The target is a bacterial MarR family transcriptional regulator.

Target sequence: MRSATGAPIGPGVALFRLIRHWARRAPQRIALETTGSSEDVRRVVVVDIIAASRESRQATVDVRAVAEALNIDRSVASRMVADAVQAGLVKRGVSTTDGRHAALELTDEGRNLVAAARQWQDSVFEAYTGDWDPADRRTFAALLVRFVEAATR

Starting binder sequence: SRERNRRLMLLYRLMFAGARLFFEISVDYKYYKKQAEEDGDDDLVERLEEAYEKAKELYEDFMDELDEEIDELEEQ

In silico complex, binder last:
């Protein structure tokens, strides 16, 4: 990929072009591939946030944490969570600080959805790098994970 | 140039804002459509579906315009 002057684009520009490409495509595609319906993107997003929060050793995750992770109104996040609960993907537990801020946990079905979404995401990576030298692919994968961990702290 | 980079940054901000807004519209649409379906209010369901499809079309047109503007500036 090259700029108008013929020089290779830098890694920052490359990153933002990738973000732009996937901003419109990835959520609906993941939902379609994992649930059979692109309308379920909201459910995939909720279960992913809850899974990631538990993996990062955060104490609990509630509706506020979901709203903050997505940078959306709390009322919208509340409706997303309610839908995920009704779908059997998430359950509400007892809040550690306030009974109105119940801790959110994944059900077995929620954990299955997260696993399916991650498996699909990995297959996308494999498809993009399938003809790469295996050593280059391994190196890129390790560096990409490290970069994302730094960017999302 | 500084002006080109400023314009690009503003276009990306609009793109991310549009994506967030449409995401919120989608969440509320699904929530209220489900309530209308449970109430048996077929007229409301139809009106919500029509409004959502128009919002989706507007969103996609907005994003297409932003894609074109970003591409043009990056070619300068």
């Amino acid at each position: 990929m090259r700029s108008a002057t013929g020089a290779p684009i830098g890694p920052g520009v490359a990153l933002f072009r990738l973000i732009r490409h996937w901003a419109r495509r990835a959520p609906q595609r993941i939902a379609l591939e994992t649930t059979g319906s692109s309308e379920d993107v909201r459910r995939v997003v909720v279960v992913d946030i809850i899974a990631a929060s538990r993996e990062s050793r955060q104490a609990t995750v509630d509706v506020r944490a979901v709203a903050e992770a997505l940078n959306i109104d709390r009322s919208v996040a509340s409706r997303m969570v309610a839908d995920a609960v009704q779908a059997g993907l998430v359950k509400r537990g007892v809040s550690t600080t306030d009974g109105r801020h119940a801790a959110l946990e994944l059900t077995d079905e929620g954990r299955n959805l997260v696993a399916a979404a991650r498996q699909w995401q990995d297959s996308v990576f494999e498809a993009y790098t399938g003809d790469w030298d295996p050593a280059d692919r391994r190196t890129f994968a390790a560096l990409l994970v490290r970069f994302v961990e730094a960017a999302t702290r | 140039s500084r002006e080109r980079n400023r314009r690009l940054m503003l276009l990306y901000r609009l793109m991310f804002a549009g994506a967030r807004l449409f995401f919120e519209i989608s969440v509320d649409y699904k929530y209220y459509k489900k309530q209308a379906e449970e109430d048996g209010d077929d007229d409301l369901v139809e009106r919500l579906e029509e409004a959502y499809e128009k919002a989706k079309e507007l969103y996609e047109d907005f994003m297409d315009e932003l894609d074109e503007e970003i591409d043009e500036l990056e070619e300068q």

Every structure and every effect on binding described here was computed, and none was measured in an experiment.

## Step 1: Y31F

Tyr31, on the binder's first helix, lay against the target's Arg79. Y31F removed its hydroxyl. The variant ranked about level with the starting design and was not kept. Phe31 met the same arginine, suggesting that the ring made this contact and the hydroxyl added little.

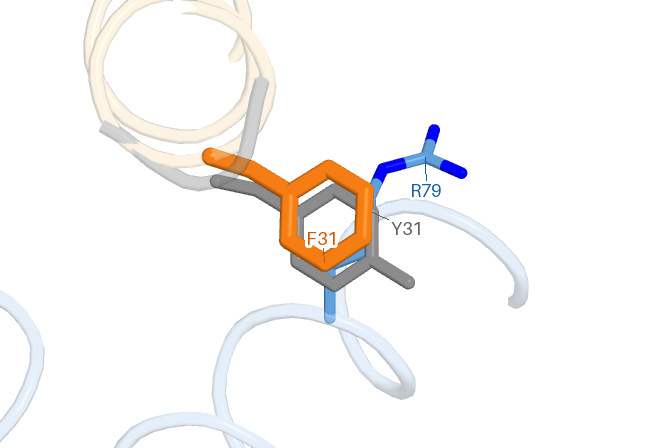
Y31F beside the target's Arg79, with the old side chain in gray, the new one in orange and target residues in blue. Only one of the repeated predictions is pictured each time, with dashes for its possible hydrogen bonds; the description keeps to bonds found in a majority of the models.

## Step 2: E38R

Farther along that helix, the binder's Glu38 only grazed the target's Gln86. E38R reversed its charge. Predicted affinity was essentially unchanged, and the edit was dropped. Arg38 made equally slight contact, so the position was probably too peripheral for charge to matter. A salt bridge appeared elsewhere, between binder Glu60 and target Arg24, without evident benefit.

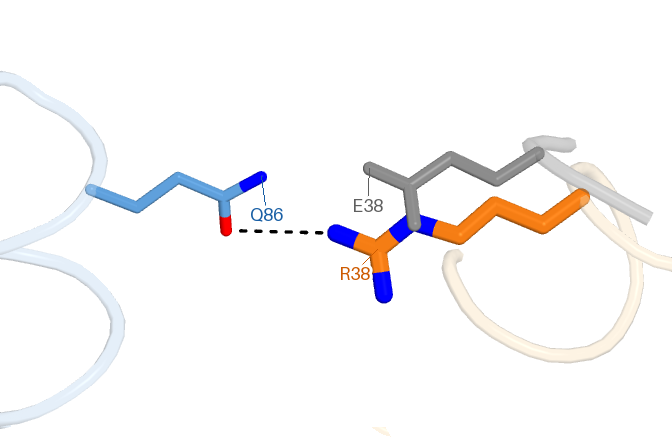
E38R and the target's Gln86.

## Step 3: D28P

D28P put proline in the first helix, where the binder's Asp28 had formed a salt bridge with the target's Arg79. The variant scored far below the starting design and was discarded. No reliable bound structure emerged. Proline has no charge to pair with arginine and no amide hydrogen to support a helix, and either shortcoming could have been responsible.

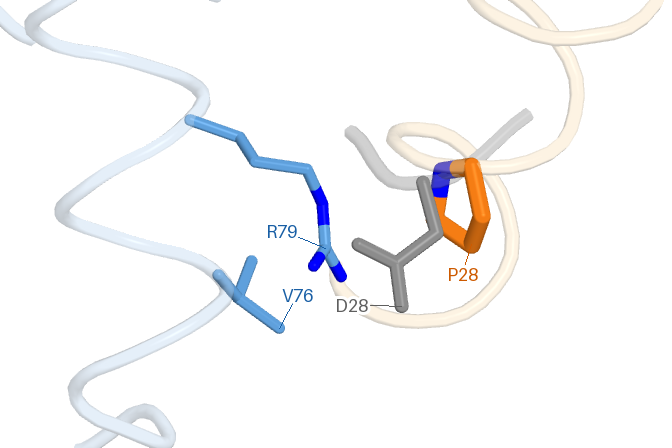
D28P with the target's Val76 and Arg79.

## Step 4: R20K+F23I+E38K

These edits all fell on the first helix. The binder's Arg20 had rested on the target's Asn71, its Phe23 on Leu70, Ile72 and Met80, and its Glu38 lightly on Gln86.

The combination ranked lower and was not kept. Lys20 touched the target's Asn71 and Ile72, Lys38 stayed marginal, and Ile23 only brushed Ile72. Losing the ring's reach into that hydrophobic patch was a plausible cause, though no edit was tested alone.

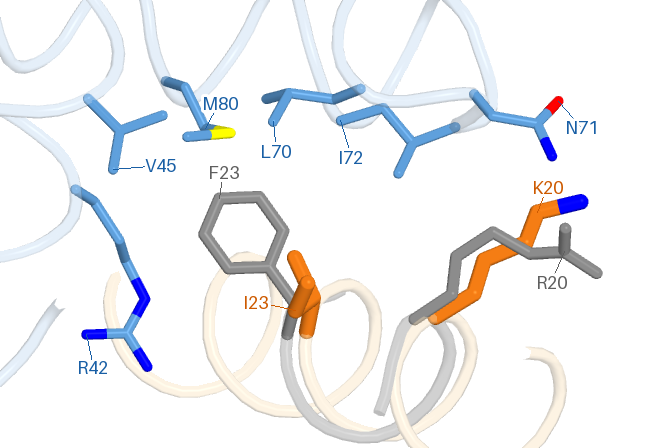
F23I and R20K with the target's Arg42, Val45, Leu70, Asn71, Ile72 and Met80.

## Step 5: E24K

The binder's Glu24, also on the first helix, sat against the target's Ile72 and Val76 and hydrogen-bonded to the backbone of Asp73, in a loop. E24K made the side chain positive.

By the model, this variant was far less likely to bind, and it was rejected. Its placement was too uncertain to read contacts from. A carboxylate can accept a hydrogen bond from a backbone NH and lysine's charged amine cannot, which may explain the loss.

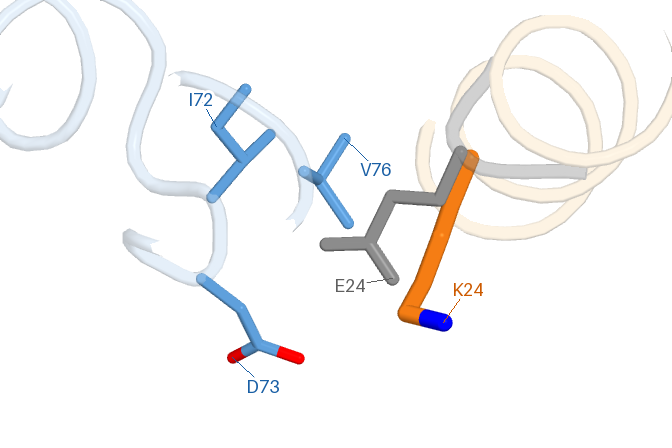
E24K with the target's Ile72, Asp73 and Val76.

## Step 6: V27L

V27L lengthened a first-helix side chain that nestled among the target's Arg42, Val76 and Met80. Predicted affinity was much lower, so valine stayed. The model could not place the variant with confidence. Although the swap was chemically mild, leucine is larger and branches farther out, and it may not have fitted the space.

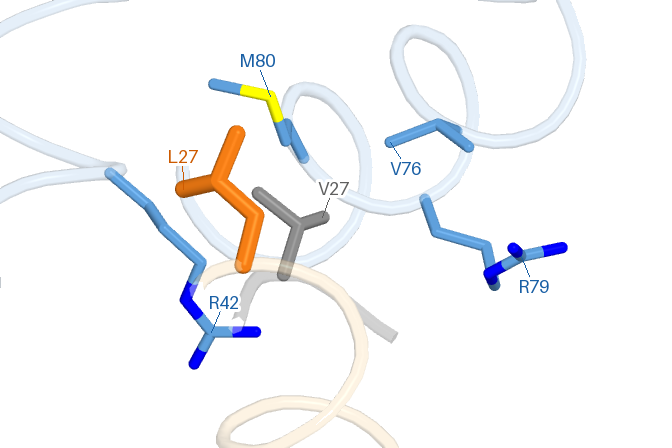
V27L among the target's Arg42, Val76, Arg79 and Met80.

## Step 7: D67K

On the binder's second helix, Asp67 formed salt bridges with the target's Arg20 and Arg24. D67K swapped the acid for a base. It ranked far lower and was abandoned. There was no trustworthy complex to inspect, but a lysine facing these arginines would presumably have turned attraction into repulsion.

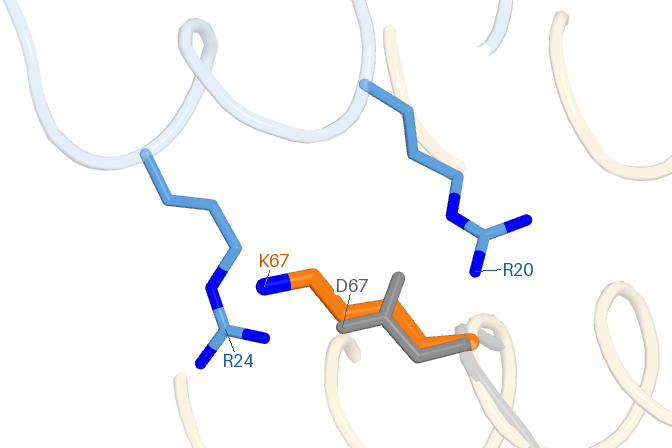
D67K, laid onto the earlier design's pose, with the target's Arg20 and Arg24.

## Step 8: K30W

The binder's Lys30, on the first helix, pressed against the target's Arg42, bringing like charges together. K30W substituted a large, neutral ring. The edit was predicted to strengthen binding, and this variant became the working design.

Trp30 still lay on Arg42. Nearby, binder Phe23 gained contact with target Val45, while binder Val27 lost contact with Arg42. Relief of repulsion was a likely reason for the gain, although the ring's own packing could have contributed.

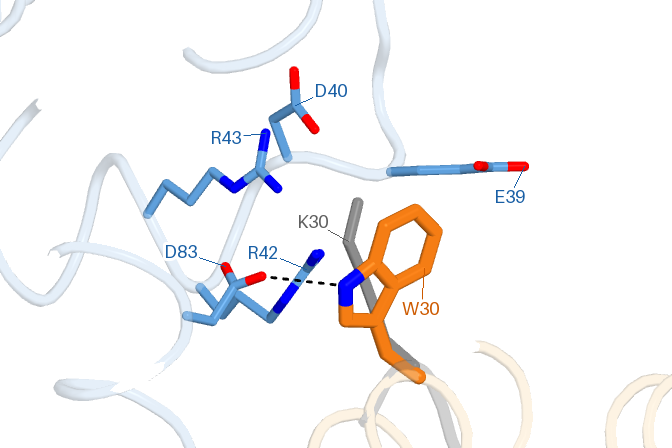
K30W with the target's Glu39, Asp40, Arg42, Arg43 and Asp83.

## Step 9: F16W+K34R+E60D

On the first helix, the binder's Phe16 touched the target's Ile19, while Lys34 paired with Asp83, hydrogen-bonded to Gln86 and sat near the like-charged Arg43. Binder Glu60, on the second helix, hardly reached target Arg24.

Together, the substitutions scored about the same as the working design and were left out. Trp16 contacted the target's Phe16 instead, and Arg34 kept both the Asp83 salt bridge and the awkward proximity to Arg43. Asp60 paired with Arg24, and binder Tyr12 gained a hydrogen bond to target Arg20. The edits may each have been neutral, or their effects may have cancelled.

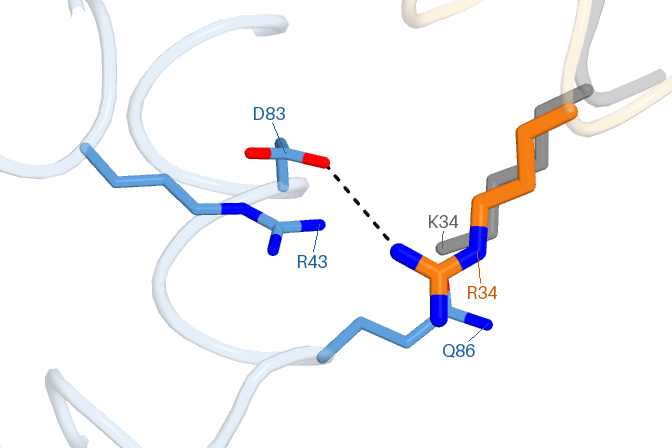
K34R with the target's Arg43, Asp83 and Gln86.

## Step 10: Y31W

Y31W enlarged the binder ring that rested on the target's Arg79. The ranking hardly moved, and tyrosine was retained. Trp31 extended to the target's Ala82 and Asp83 as well, but the extra contact brought no clear return. Taken with Y31F, this suggested that any of these aromatic rings could cover the arginine.

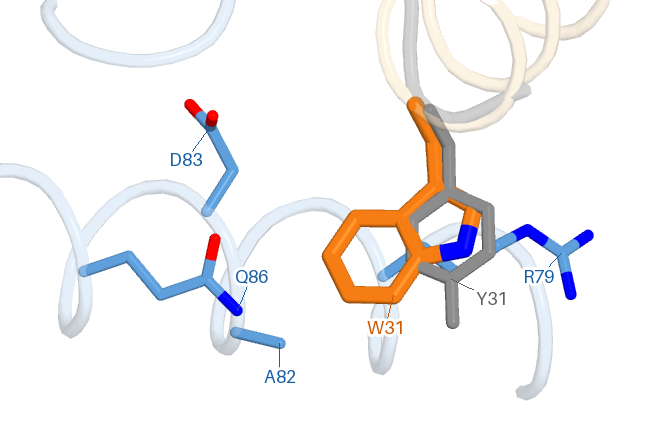
Y31W with the target's Arg79, Ala82, Asp83 and Gln86.

## Step 11: M15F

The binder's Met15, early in the first helix, leaned on the target's Arg20. M15F replaced the flexible chain with a ring. The variant scored above the working design and took its place.

Phe15 reached both Arg20 and Arg24 of the target. Aromatic faces sit well against arginines, which probably helped. Elsewhere, binder Tyr12 gained a hydrogen bond to target Arg20, binder Lys33 a salt bridge to Glu39, and binder Glu60 a backbone hydrogen bond with Arg24.

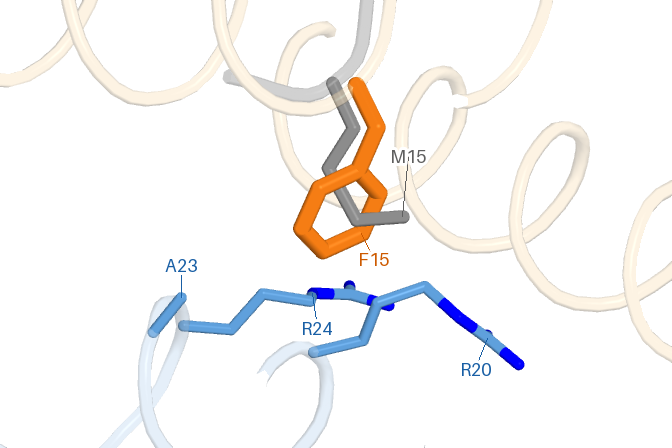
M15F with the target's Arg20, Ala23 and Arg24.

## Step 12: E24Y

E24Y placed a neutral aromatic where the binder's glutamate touched the target's Ile72 and Val76 and bonded to the Asp73 backbone. Predicted affinity was lower, and the edit was dropped. Tyr24 kept only the Ile72 contact. Since lysine had also ranked lower here, the site seemed to favor a side chain suited to that backbone hydrogen bond.

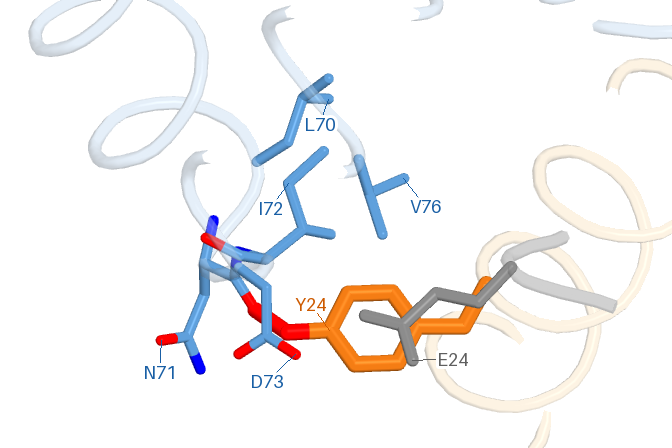
E24Y with the target's Leu70, Asn71, Ile72, Asp73 and Val76.

## Step 13: M63D

The binder's Met63, on the second helix, lay along the target's Arg24. M63D offered that arginine an acid. This was predicted to weaken binding, so methionine stayed.

Asp63 did form a salt bridge with Arg24 and remained packed against it. However, binder Glu60 lost its salt bridge and backbone hydrogen bond with that arginine, and binder Lys33 parted from target Glu39. The new acid may simply have competed with an existing partner while supplying less nonpolar surface.

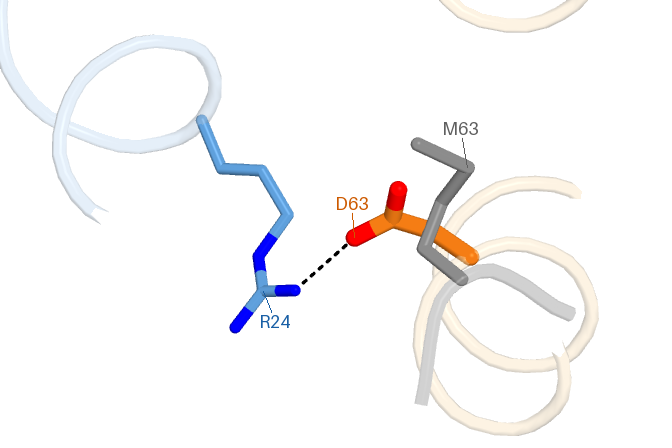
M63D and the target's Arg24.

## Step 14: E74F

Near the end of the second helix, the binder's Glu74 touched the target's Val13 and formed salt bridges with Arg17 and Arg20. E74F made it bulky and hydrophobic. The variant ranked lower and was set aside. Phe74 retained only the Val13 contact, and an uncharged ring was perhaps a poorer match for these positive surroundings.

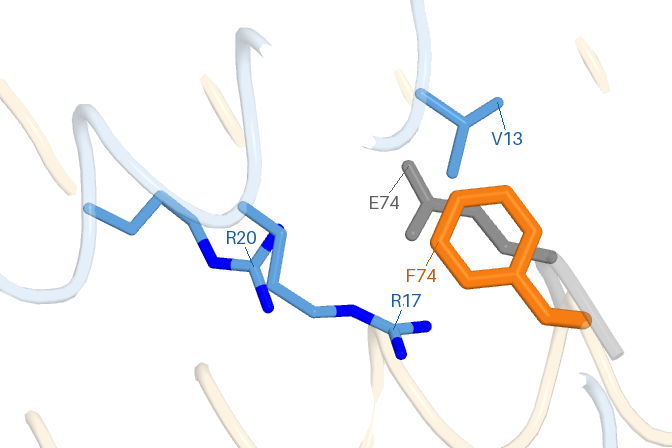
E74F with the target's Val13, Arg17 and Arg20.

## Step 15: I70E

I70E introduced an acid on the second helix, where the binder's Ile70 had packed against the target's Arg20. It scored far below the working design and was rejected.

Glu70 formed a salt bridge with Arg20, and binder Phe15 reached target Ala23. Meanwhile, binder Tyr12 lost its hydrogen bond to Arg20, and the binder's Lys33 and Asp71 lost their salt bridges to the target's Glu39 and Arg17. The arginine already had acidic partners, so isoleucine's nonpolar cover was probably worth more than another charge.

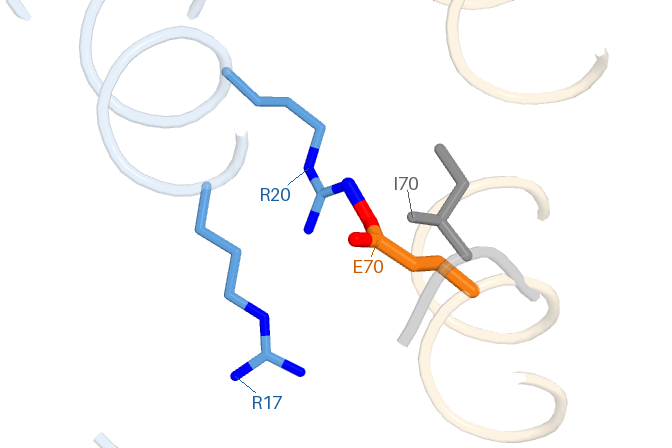
I70E with the target's Arg17 and Arg20.

## Step 16: E74D

E74D shortened the binder acid that touched the target's Val13 and paired with Arg17 and Arg20. By the model, it was about as likely to bind as the working design, which kept glutamate.

Asp74 touched Val13 but made neither salt bridge. Elsewhere, contact with target Asp83 shifted from binder Lys34 to Trp30. Broken salt bridges alone therefore seemed not to explain the E74F result. A negative charge near the arginines may have sufficed, or the ring's bulk may have been the problem.

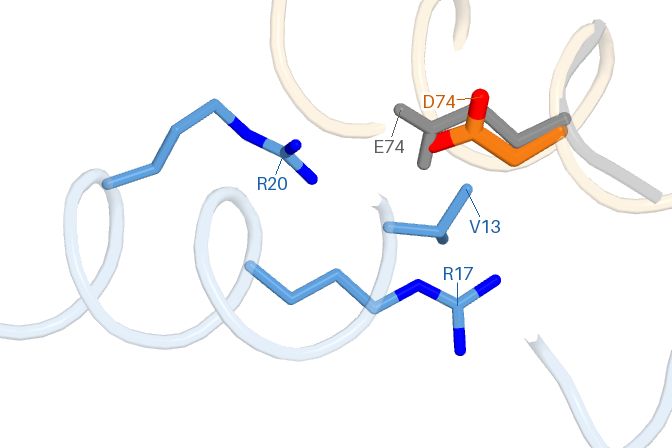
E74D with the target's Val13, Arg17 and Arg20.

## Step 17: Y12L

The binder's Tyr12, on the first helix, packed against the target's Phe16 and Arg20 and hydrogen-bonded to the latter. Y12L made it smaller and nonpolar. Predicted affinity was higher, and the edit joined the working design.

Leu12 itself scarcely met Arg20. However, binder Phe16 gained contacts with target Arg20 and Ala23, and binder Ala19 also reached Ala23. The binder's Trp30 and Lys33 left target Glu39, and its Asp71 left Arg17. Removing bulk may have let the helix settle differently, though these mixed changes gave no definite explanation.

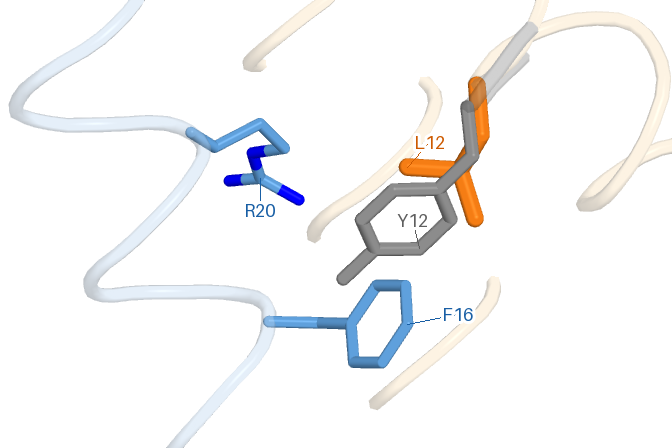
Y12L with the target's Phe16 and Arg20.

## Step 18: F23Y+W30S+E75A

On the first helix, the binder's Phe23 now touched the target's Ala26, Ile30, Ile72 and Met80, and its Trp30 touched Arg42 and Asp83. Binder Glu75, at the end of the second helix, lay against target Ala4.

The combination ranked higher and was carried forward. Tyr23 kept the contacts with Ala26, Ile30 and Ile72 but exchanged Met80 for Pro27. Ser30 still met Arg42, while Ala75 only skimmed Ala4. The binder's Ala19 and Tyr29 lost contact with the target's Ala23 and Ala31. No edit could be credited individually, but serine's presence fitted the idea that shedding the positive charge at position 30 mattered more than adding a ring.

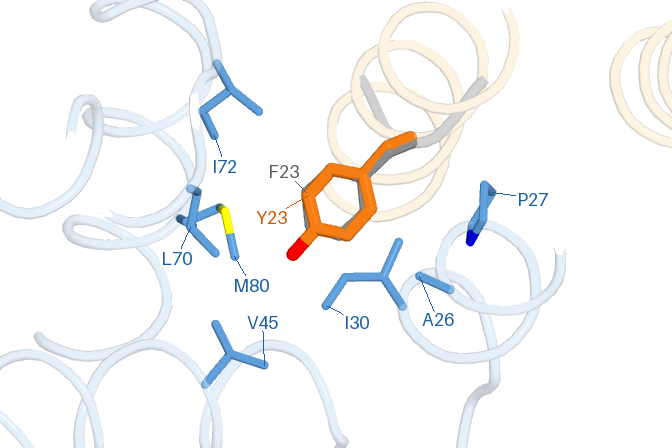
F23Y with the target's Ala26, Pro27, Ile30, Val45, Leu70, Ile72 and Met80.

## What the predictions favor

The best design overall carried Y12L+M15F+F23Y+K30S+E75A relative to the start. It ranked far higher than the starting design, and its interface was predicted with confidence.

Final binder sequence: SRERNRRLMLLLRLFFAGARLFYEISVDYSYYKKQAEEDGDDDLVERLEEAYEKAKELYEDFMDELDEEIDELEAQ

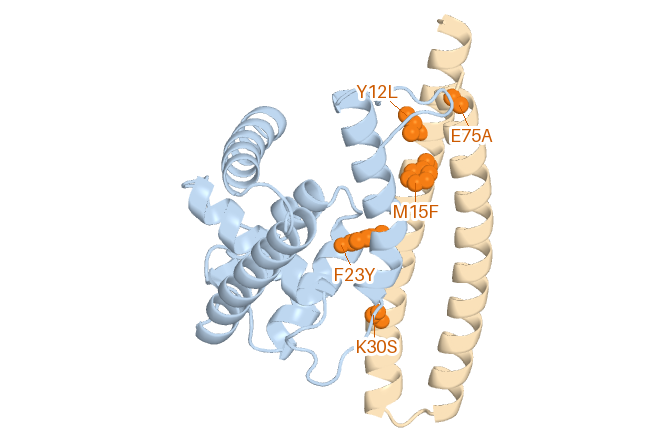
The final complex, with the target in pale blue, the binder in pale orange and side chains that differ from the start as orange spheres.

On the binder's first helix, the predictions favor an aromatic at 23 against the target's hydrophobic patch around Ile30 and Ile72, glutamate at 24 for the Asp73 backbone, and a compact valine at 27 beside Val76 and Met80. The target's Arg79 is well served by binder Asp28 and a ring at 31. A neutral residue is preferred at 30, next to target Arg42, and leucine over tyrosine at 12. Binder position 38 appears tolerant.

Around the target's Arg17, Arg20 and Arg24, the predictions favor a mixture of charge and nonpolar cover. The binder's Asp67, supported by acids at 60, 64, 71 and 74, supplies the charge, while Phe15, Phe16, Met63 and Ile70 supply the cover.

The changes to avoid, by the model, are lysine at binder positions 24 or 67, tyrosine at 24, leucine at 27, proline at 28 and phenylalanine at 74. The same goes for replacing the binder's Met63 or Ile70 with an acid, since both variants gained a salt bridge and still had lower predicted affinity.